The target was a nuclear transport factor 2 family protein from Actinomycetes.

Target sequence, possibly a single domain of the protein: MPEQVATEVERILIDRNDAVVVGEIRQTARSTGRAYRARFAMHLTFEDGLVTQHHIYEDSLAVAQAFDTKEQ

Starting minibinder: QATTTSTSASERIARLIRKFLPLIIEYIEEVQEVRQEFLEELEEVAEEGGGEEAKEEAEEELEEALQKLYRRFFKKLNVQARLEMEEEEREAQ

Modelled complex:
């Protein structure tokens, strides 16, 4: 099946103890058969060499549109 | 070359992030799989004529699954971070 999830990292930004990983996920919504691309950014914070927080931000509109059954 | 921006701390974080990349990719893909499973469950609820209580139950299962993924990912990141610290300590000897 060609509907495998694929994730690519495009950039890594580092400022002191903060890092942001920017990329894009490609997936197919199984319920509609629509392929979609959603960009993401993951923010990580470090202290003493360990991760203390992480949070991901992603393009929820792209995901919602891919699952919308009323298109066309 | 001046070393005002190239500190061992910044280089250490960059090295860690590169080792994190496979874990980050895995986590993102697992989250997408859990979301797909949730949407399939919602379709089954609708086909069976289920009401709000059945939808709320599916949402609770989604939240639980996402929380498990989040915690497991956090642990994996710090397992890798500790391995990096141990390697640095051995190389300093």
């Amino acid at each position: 099946m060609p509907e495998q999830v694929a994730t690519e990292v495009e950039r890594i930004l580092i400022d002191r103890n903060d890092a942001v990983v920017v990329g894009e996920i490609r997936q197919t919504a199984r319920s509609t058969g629509r392929a979609y691309r959603a960009r993401f950014a993951m923010h990580l914070t470090f202290e003493d060499g360990l991760v203390t927080q992480h949070h991901i931000y992603e393009d929820s509109l792209a995901v919602a549109q891919a699952f919308d059954t009323k298109e066309q | 070359q001046a070393t005002t921006t190239s500190t061992s701390a910044s280089e250490r974080i960059a090295r860690l992030i590169r080792k994190f990349l496979p874990l980050i990719i895995e986590y993102i893909e697992e989250v997408q799989e859990v979301r797909q499973e949730f949407l399939e469950e919602l379709e089954e609820v609708a086909e069976e004529g289920g009401g709000e209580e059945a939808k709320e139950e599916a949402e609770e299962e989604l939240e639980e699954a996402l929380q498990k993924l989040y915690r497991r990912f956090f642990k994996k990141l710090n397992v890798q971070a500790r391995l990096e610290m141990e390697e640095e300590e051995r190389e300093a000897q």

All structures and binding outcomes described here were predicted by computer, not measured.

The first step introduced A2P into the starting design, and predicted binding was unchanged. Binder position 2 lay in a loop at the N terminus, where neither alanine nor proline made steady contact with the target. Proline restricts the backbone, but there was apparently no interaction here for it to help or disturb. The starting design remained the template, the best design so far and the basis for the next substitution.

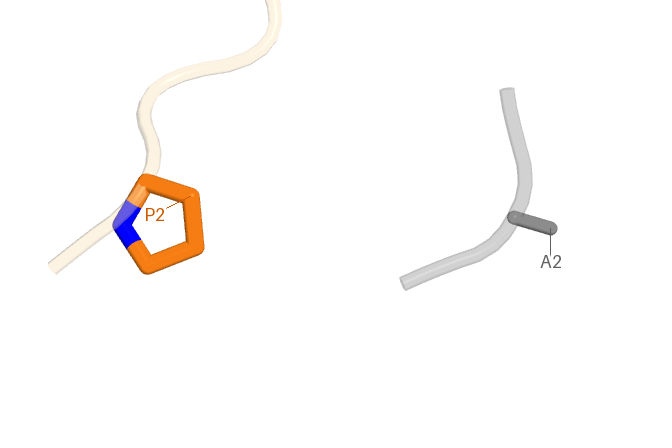
A2P, with the old binder laid onto the new pose, the old side chain in gray and the new in orange; target residues, blue in close-ups, are too distant to appear. Each close-up shows one of several predicted models, with close polar atoms joined by dashes; the text follows the consensus of the predictions, so the two can differ.

The pair S10R/E29N, both in binder helix 1, gave a predicted gain. S10 had only grazed target strand residue I14, whereas R10 packed against it, as the long hydrocarbon stem of arginine allows. At binder position 29, asparagine kept the hydrogen bond that glutamate had made to target T7, while giving up a negative charge and a contact with target V5. Either the added packing or the shorter, neutral hydrogen-bonding partner could have been responsible, since neither was tested alone. Both substitutions entered the template.

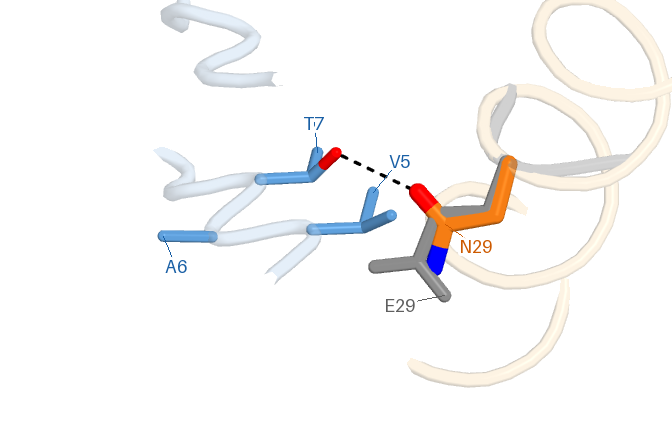
E29N beside target V5, A6 and T7.

With Q36A, the design ranked far lower than the template. Binder Q36, in helix 1, had hydrogen-bonded to the backbone of target T28 and R30, where a strand runs into a loop, and had packed against target R30 and F67. Alanine retained only the F67 contact, and binder I28 also lost touch with target T7. A glutamine amide can both donate and accept hydrogen bonds, which suits it to exposed backbone groups, and a methyl group can do neither. The large predicted loss probably reflected the removal of this polar anchor, and Q36 was retained.

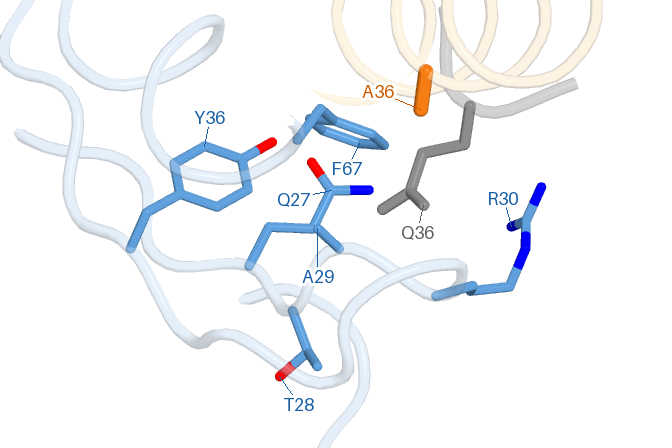
Q36A among target Q27, T28, A29, R30, Y36 and F67.

A2P was then tried on the updated template and ranked about level with it. The binder's N-terminal loop still made no lasting contact through this position, so alanine stayed.

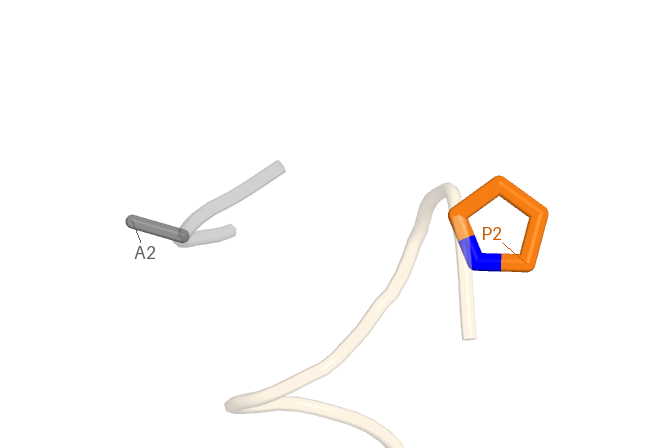
A2P, with the old binder laid onto the new pose and no target residue near enough to draw.

The combination I25T/L77M underperformed in silico. In binder helix 1, T25 touched target T7 as isoleucine had, though with a smaller, more polar side chain. In helix 2, L77 had packed against target V51, and the longer, flexible methionine reached target L44 and H54 as well. Binder I24 and Y27 also picked up contacts, with target F40 and H54 respectively. However, binder I17 lost target A19 and F46, and binder I28 lost target T7. The new packing may have come at the expense of the fit of helix 1, although the two substitutions could not be judged separately. Neither was kept.

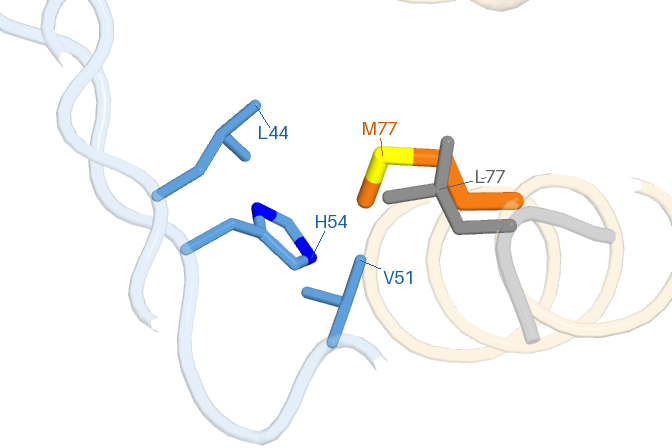
L77M with target L44, V51 and H54.

M85I left predicted binding unchanged. Near the far end of binder helix 2, methionine and isoleucine both packed against target G49 and L50, where a loop joins a strand. This edge of the interface seemed to accept either a flexible or a branched hydrophobic side chain, and the template kept methionine.

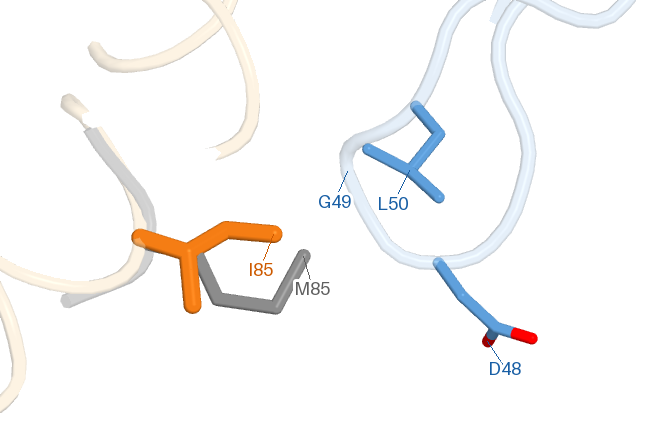
M85I next to target D48, G49 and L50.

A large predicted loss followed F73A/A81P, both in binder helix 2. The F73 ring had rested on target strand residues M42 and H54, whereas alanine scarcely reached H54. Binder A81 had packed against target L50, which proline only brushed. Binder F20 also lost its contacts with target L44, F46 and V51, while new contacts formed from binder Y27, R35 and the Y70 backbone. Removing a ring can leave a cavity, and proline within a helix lacks the amide hydrogen needed for regular backbone bonding. Either or both could have caused the decline, and the pair was discarded.

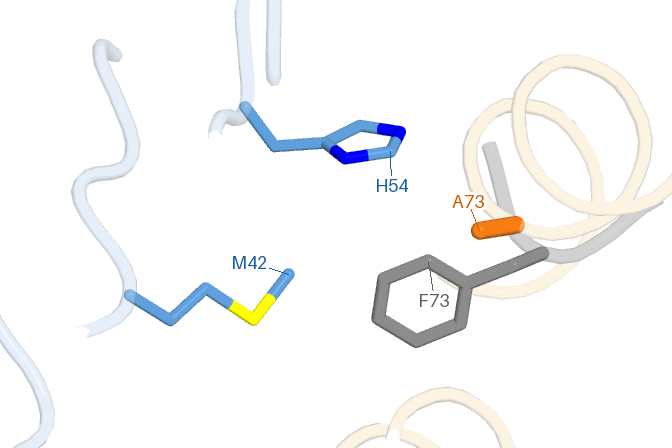
F73A facing target M42 and H54.

The single substitution F20V performed about as well as the template in silico. In binder helix 1, phenylalanine had covered the hydrophobic target residues L44, F46 and V51, while the smaller valine had no steady partner. Elsewhere, binder I25 gained target V9, binder Y27 gained target H54 and binder F74 gained target Q53, although binder I28 lost target T7. These adjustments may have compensated for the missing ring. The result also suggested that the loss of the F20 contacts was not enough to explain the preceding step. The template was left as it was.

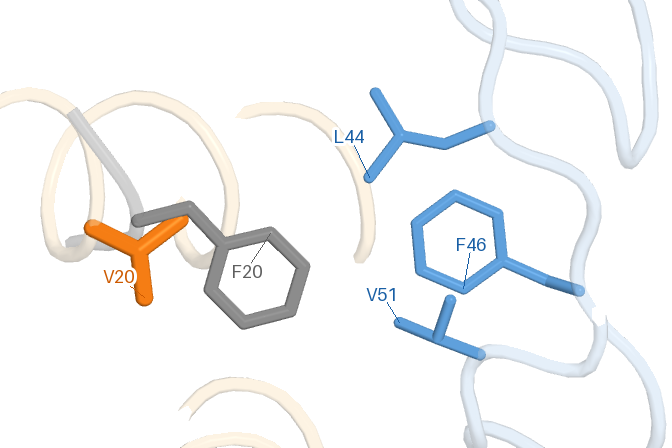
F20V opposite target L44, F46 and V51.

L39F was expected to enhance affinity. Binder position 39, in helix 1, packed against target helix residue F67 both before and after the change, but now offered an aromatic ring to an aromatic partner. One helical turn away, binder R35 gained packing against target V63 and F67, and farther off, binder L21 reached target I12. The broader side chain plausibly fitted F67 better and helped seat the neighboring residues against the target helix. Because it was made alone, this substitution could be credited with the predicted gain, and it joined R10 and N29 in the template.

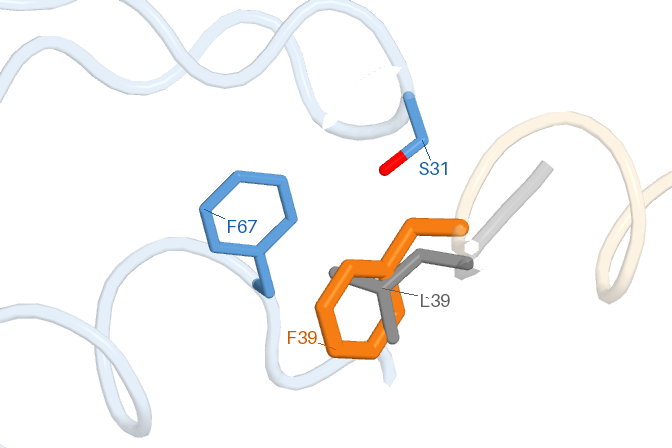
L39F with target S31 and F67.

Predicted binding was reduced by Y27Q/Q36A. Binder Y27, in helix 1, had packed against target M42, but glutamine made only glancing contact with target M42 and I56. Alanine at binder position 36 again removed the hydrogen bonds to the backbone of target T28 and R30, along with one that Q36 made to target Q27 in this template. Binder F39 and E40 gained packing on the target helix, while binder R35 lost it. The outcome agreed with the earlier result for Q36A alone, so it did not establish a separate cost for Y27Q. Neither substitution was carried forward.

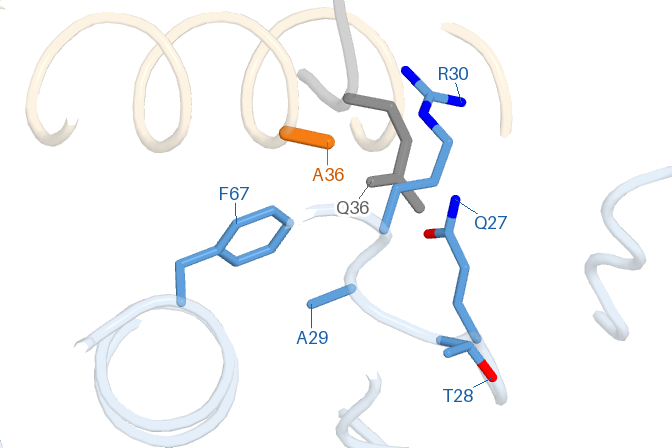
Q36A alongside target Q27, T28, A29, R30 and F67.

The design carrying I25W/Y27F ranked lower than the template. Both binder positions kept their partners, with W25 against target T7 and F27 against target M42. Around them, binder N29 gained target V5, but binder L21 lost target I12 and binder I28 lost target T7 and I56. The bulky tryptophan may have shifted helix 1 on the target's sheet, though an effect of removing the tyrosine hydroxyl could not be excluded. The template kept I25 and Y27.

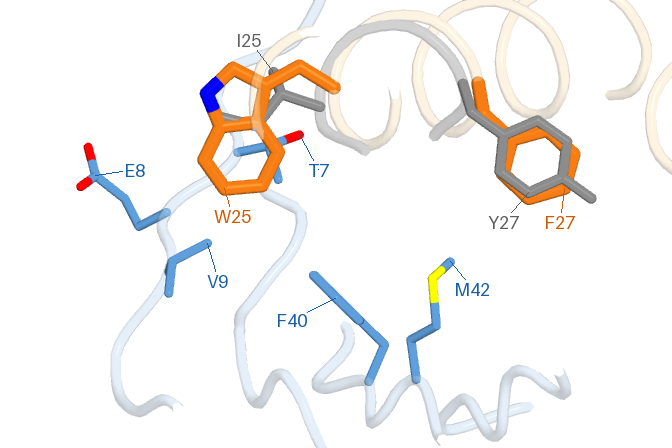
I25W/Y27F with target T7, E8, V9, F40 and M42.

L21V/A81L was expected to reduce affinity. In binder helix 1, shortening leucine to valine preserved contact with target V9 but gave up target I12. In helix 2, enlarging alanine to leucine extended its packing from target L50 to F46 and V51 as well. Meanwhile, binder L16 lost target F46, and binder F20 lost target L44 and F46. L81 may have competed with helix 1 for the same hydrophobic patch, or the shorter V21 may have loosened the fit. The pair was set aside with that question unresolved.

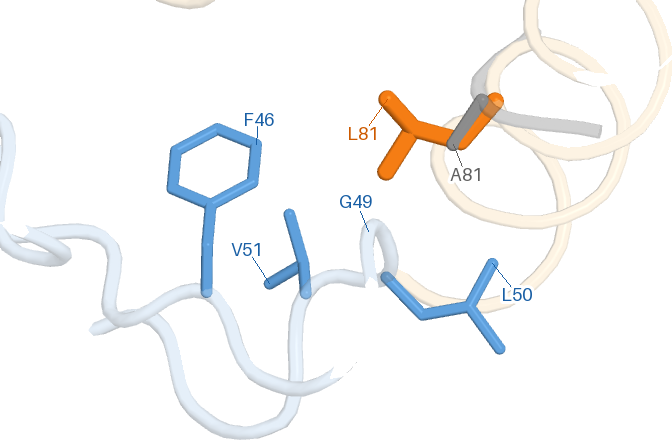
A81L near target F46, G49, L50 and V51.

For I17L, predicted binding was essentially unchanged. Both side chains, projecting from binder helix 1, packed against target strand residues I12 and A19, and leucine exchanged a contact with target F46 for one with I14. The two isomers apparently served this hydrophobic surface equally well, and I17 remained.

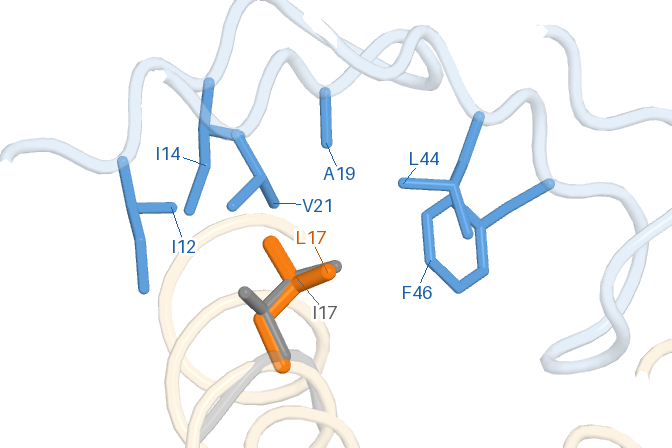
I17L among target I12, I14, A19, V21, L44 and F46.

A2P, now in the template containing F39, brought neither a predicted gain nor a loss. As before, the binder loop residue had no stable target partner, and proline was not adopted.

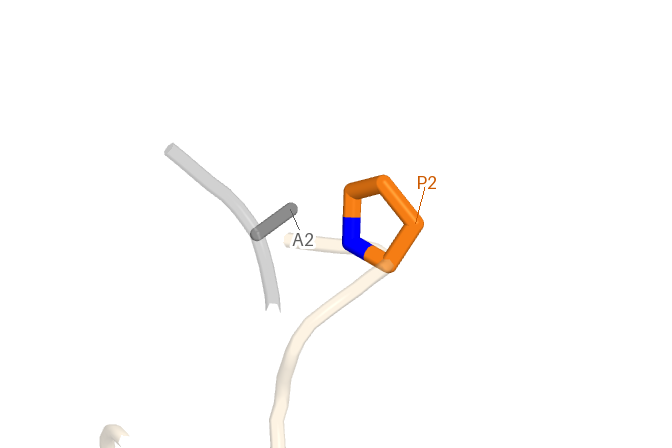
A2P, with the old binder laid onto the new pose and no target residue within drawing range.

The E57A variant ranked about the same as the template. Binder position 57, in helix 2, had no steady contact with the target as either residue, which probably explained why removing its charge mattered so little. Glutamate was kept.

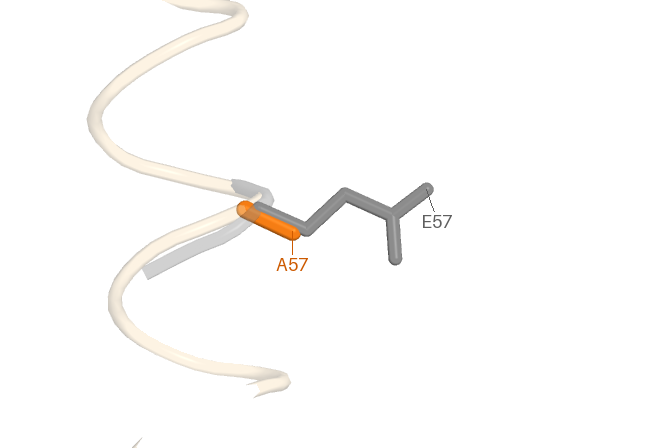
E57A, with no target residue close enough to show.

E89A also left predicted affinity where it was. This binder glutamate lay near the C-terminal end of helix 2 and, like the alanine replacing it, did not engage the target. The template was not altered.

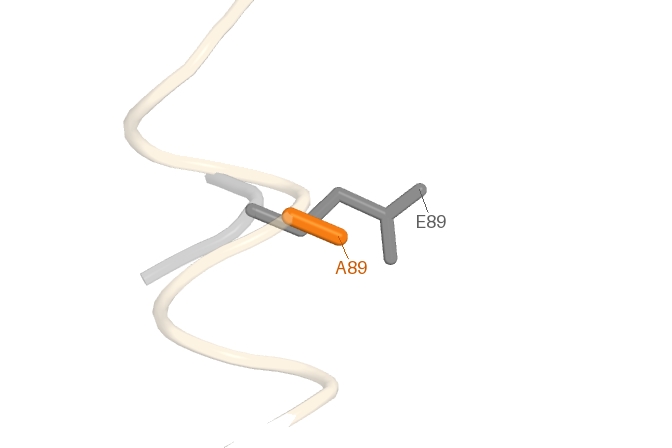
E89A, with no target residue near enough to appear.

Together, E57A/E64R matched the template in silico. These helix 2 substitutions removed one negative charge from the binder and reversed another, yet neither position contacted the target steadily before or after. Charge at these sites seemed to have little bearing on predicted binding, and the pair was not kept.

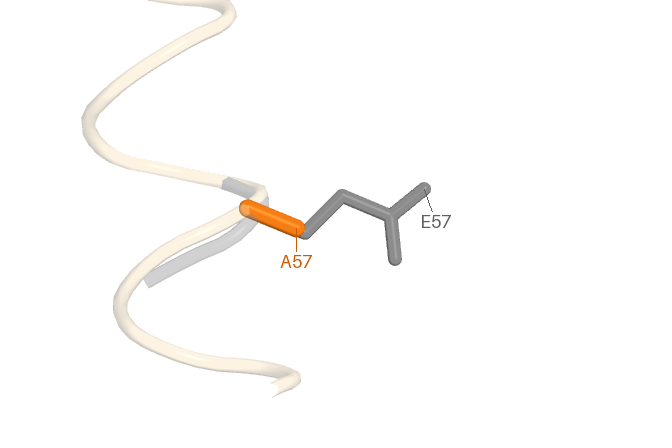
E57A, with no nearby target residue to draw.

With Q32F/F74L, predicted binding was about equal to that of the template. Binder Q32, in helix 1, had packed against target I25 and hydrogen-bonded to target Y36. Phenylalanine gave up that bond but packed against target I25, Q27 and Y36. In binder helix 2, L74 kept the contacts of F74 with target V51 and H54 but lost T52. Binder Y27 gained target H54 and I56, while binder I28 exchanged target I25 for M42. Both substitutions may have been neutral, or a benefit from one may have offset a cost from the other. The template stood.

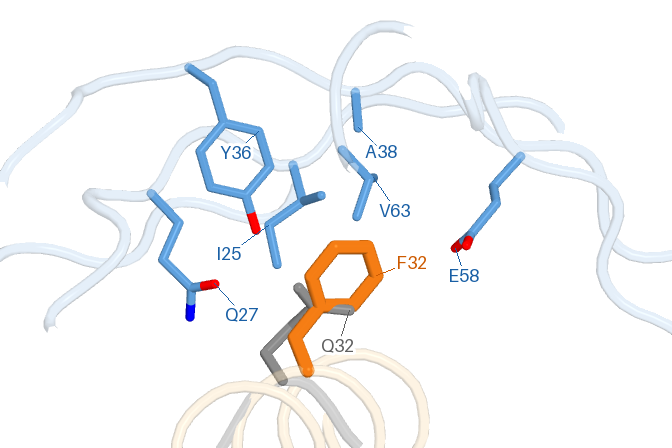
Q32F with target I25, Q27, Y36, A38, E58 and V63.

The best design overall therefore carried S10R/E29N/L39F. It ranked far higher than the starting design, and its interface was predicted with confidence.

Final sequence: QATTTSTSARERIARLIRKFLPLIIEYINEVQEVRQEFFEELEEVAEEGGGEEAKEEAEEELEEALQKLYRRFFKKLNVQARLEMEEEEREAQ

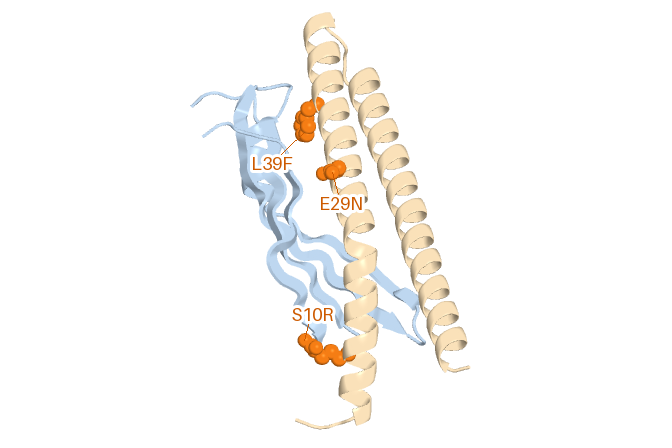
The whole final complex, with the target in pale blue, the binder in pale orange and the side chains that differ from the start as orange spheres.

For this target, the predictions favored hydrophobic packing along the strands, joined to a polar anchor and an aromatic contact toward the end of binder helix 1. The clearest single-position preferences were for glutamine at binder position 36, hydrogen-bonding to the backbone of target T28 and R30, and phenylalanine at 39, against target F67. Arginine at binder position 10, against target I14, and asparagine at 29, bonded to target T7, were favored as a pair. Binder E33 and E40 formed salt bridges with target R30, and binder R35 with target E58, although these residues were never varied.

Along the strands, the favored design placed medium-sized aliphatic residues at binder positions 13, 17, 21, 24, 25 and 28. Binder Y27 and F73 lay against target M42, binder Y70 and N78 hydrogen-bonded to the backbone of target H54 and V51, and the small binder A81 sat against target L50. The predictions tolerated conservative changes at binder positions 17 and 85 and even valine at 20, and showed no benefit from the changes at 2, 57, 64 and 89, away from the interface. They argued most strongly against truncating binder Q36 and against removing the F73 ring together with placing proline in helix 2. They also disfavored the paired changes that resized binder residues 21, 25, 77 or 81, in which new contacts came at the cost of existing packing along helix 1.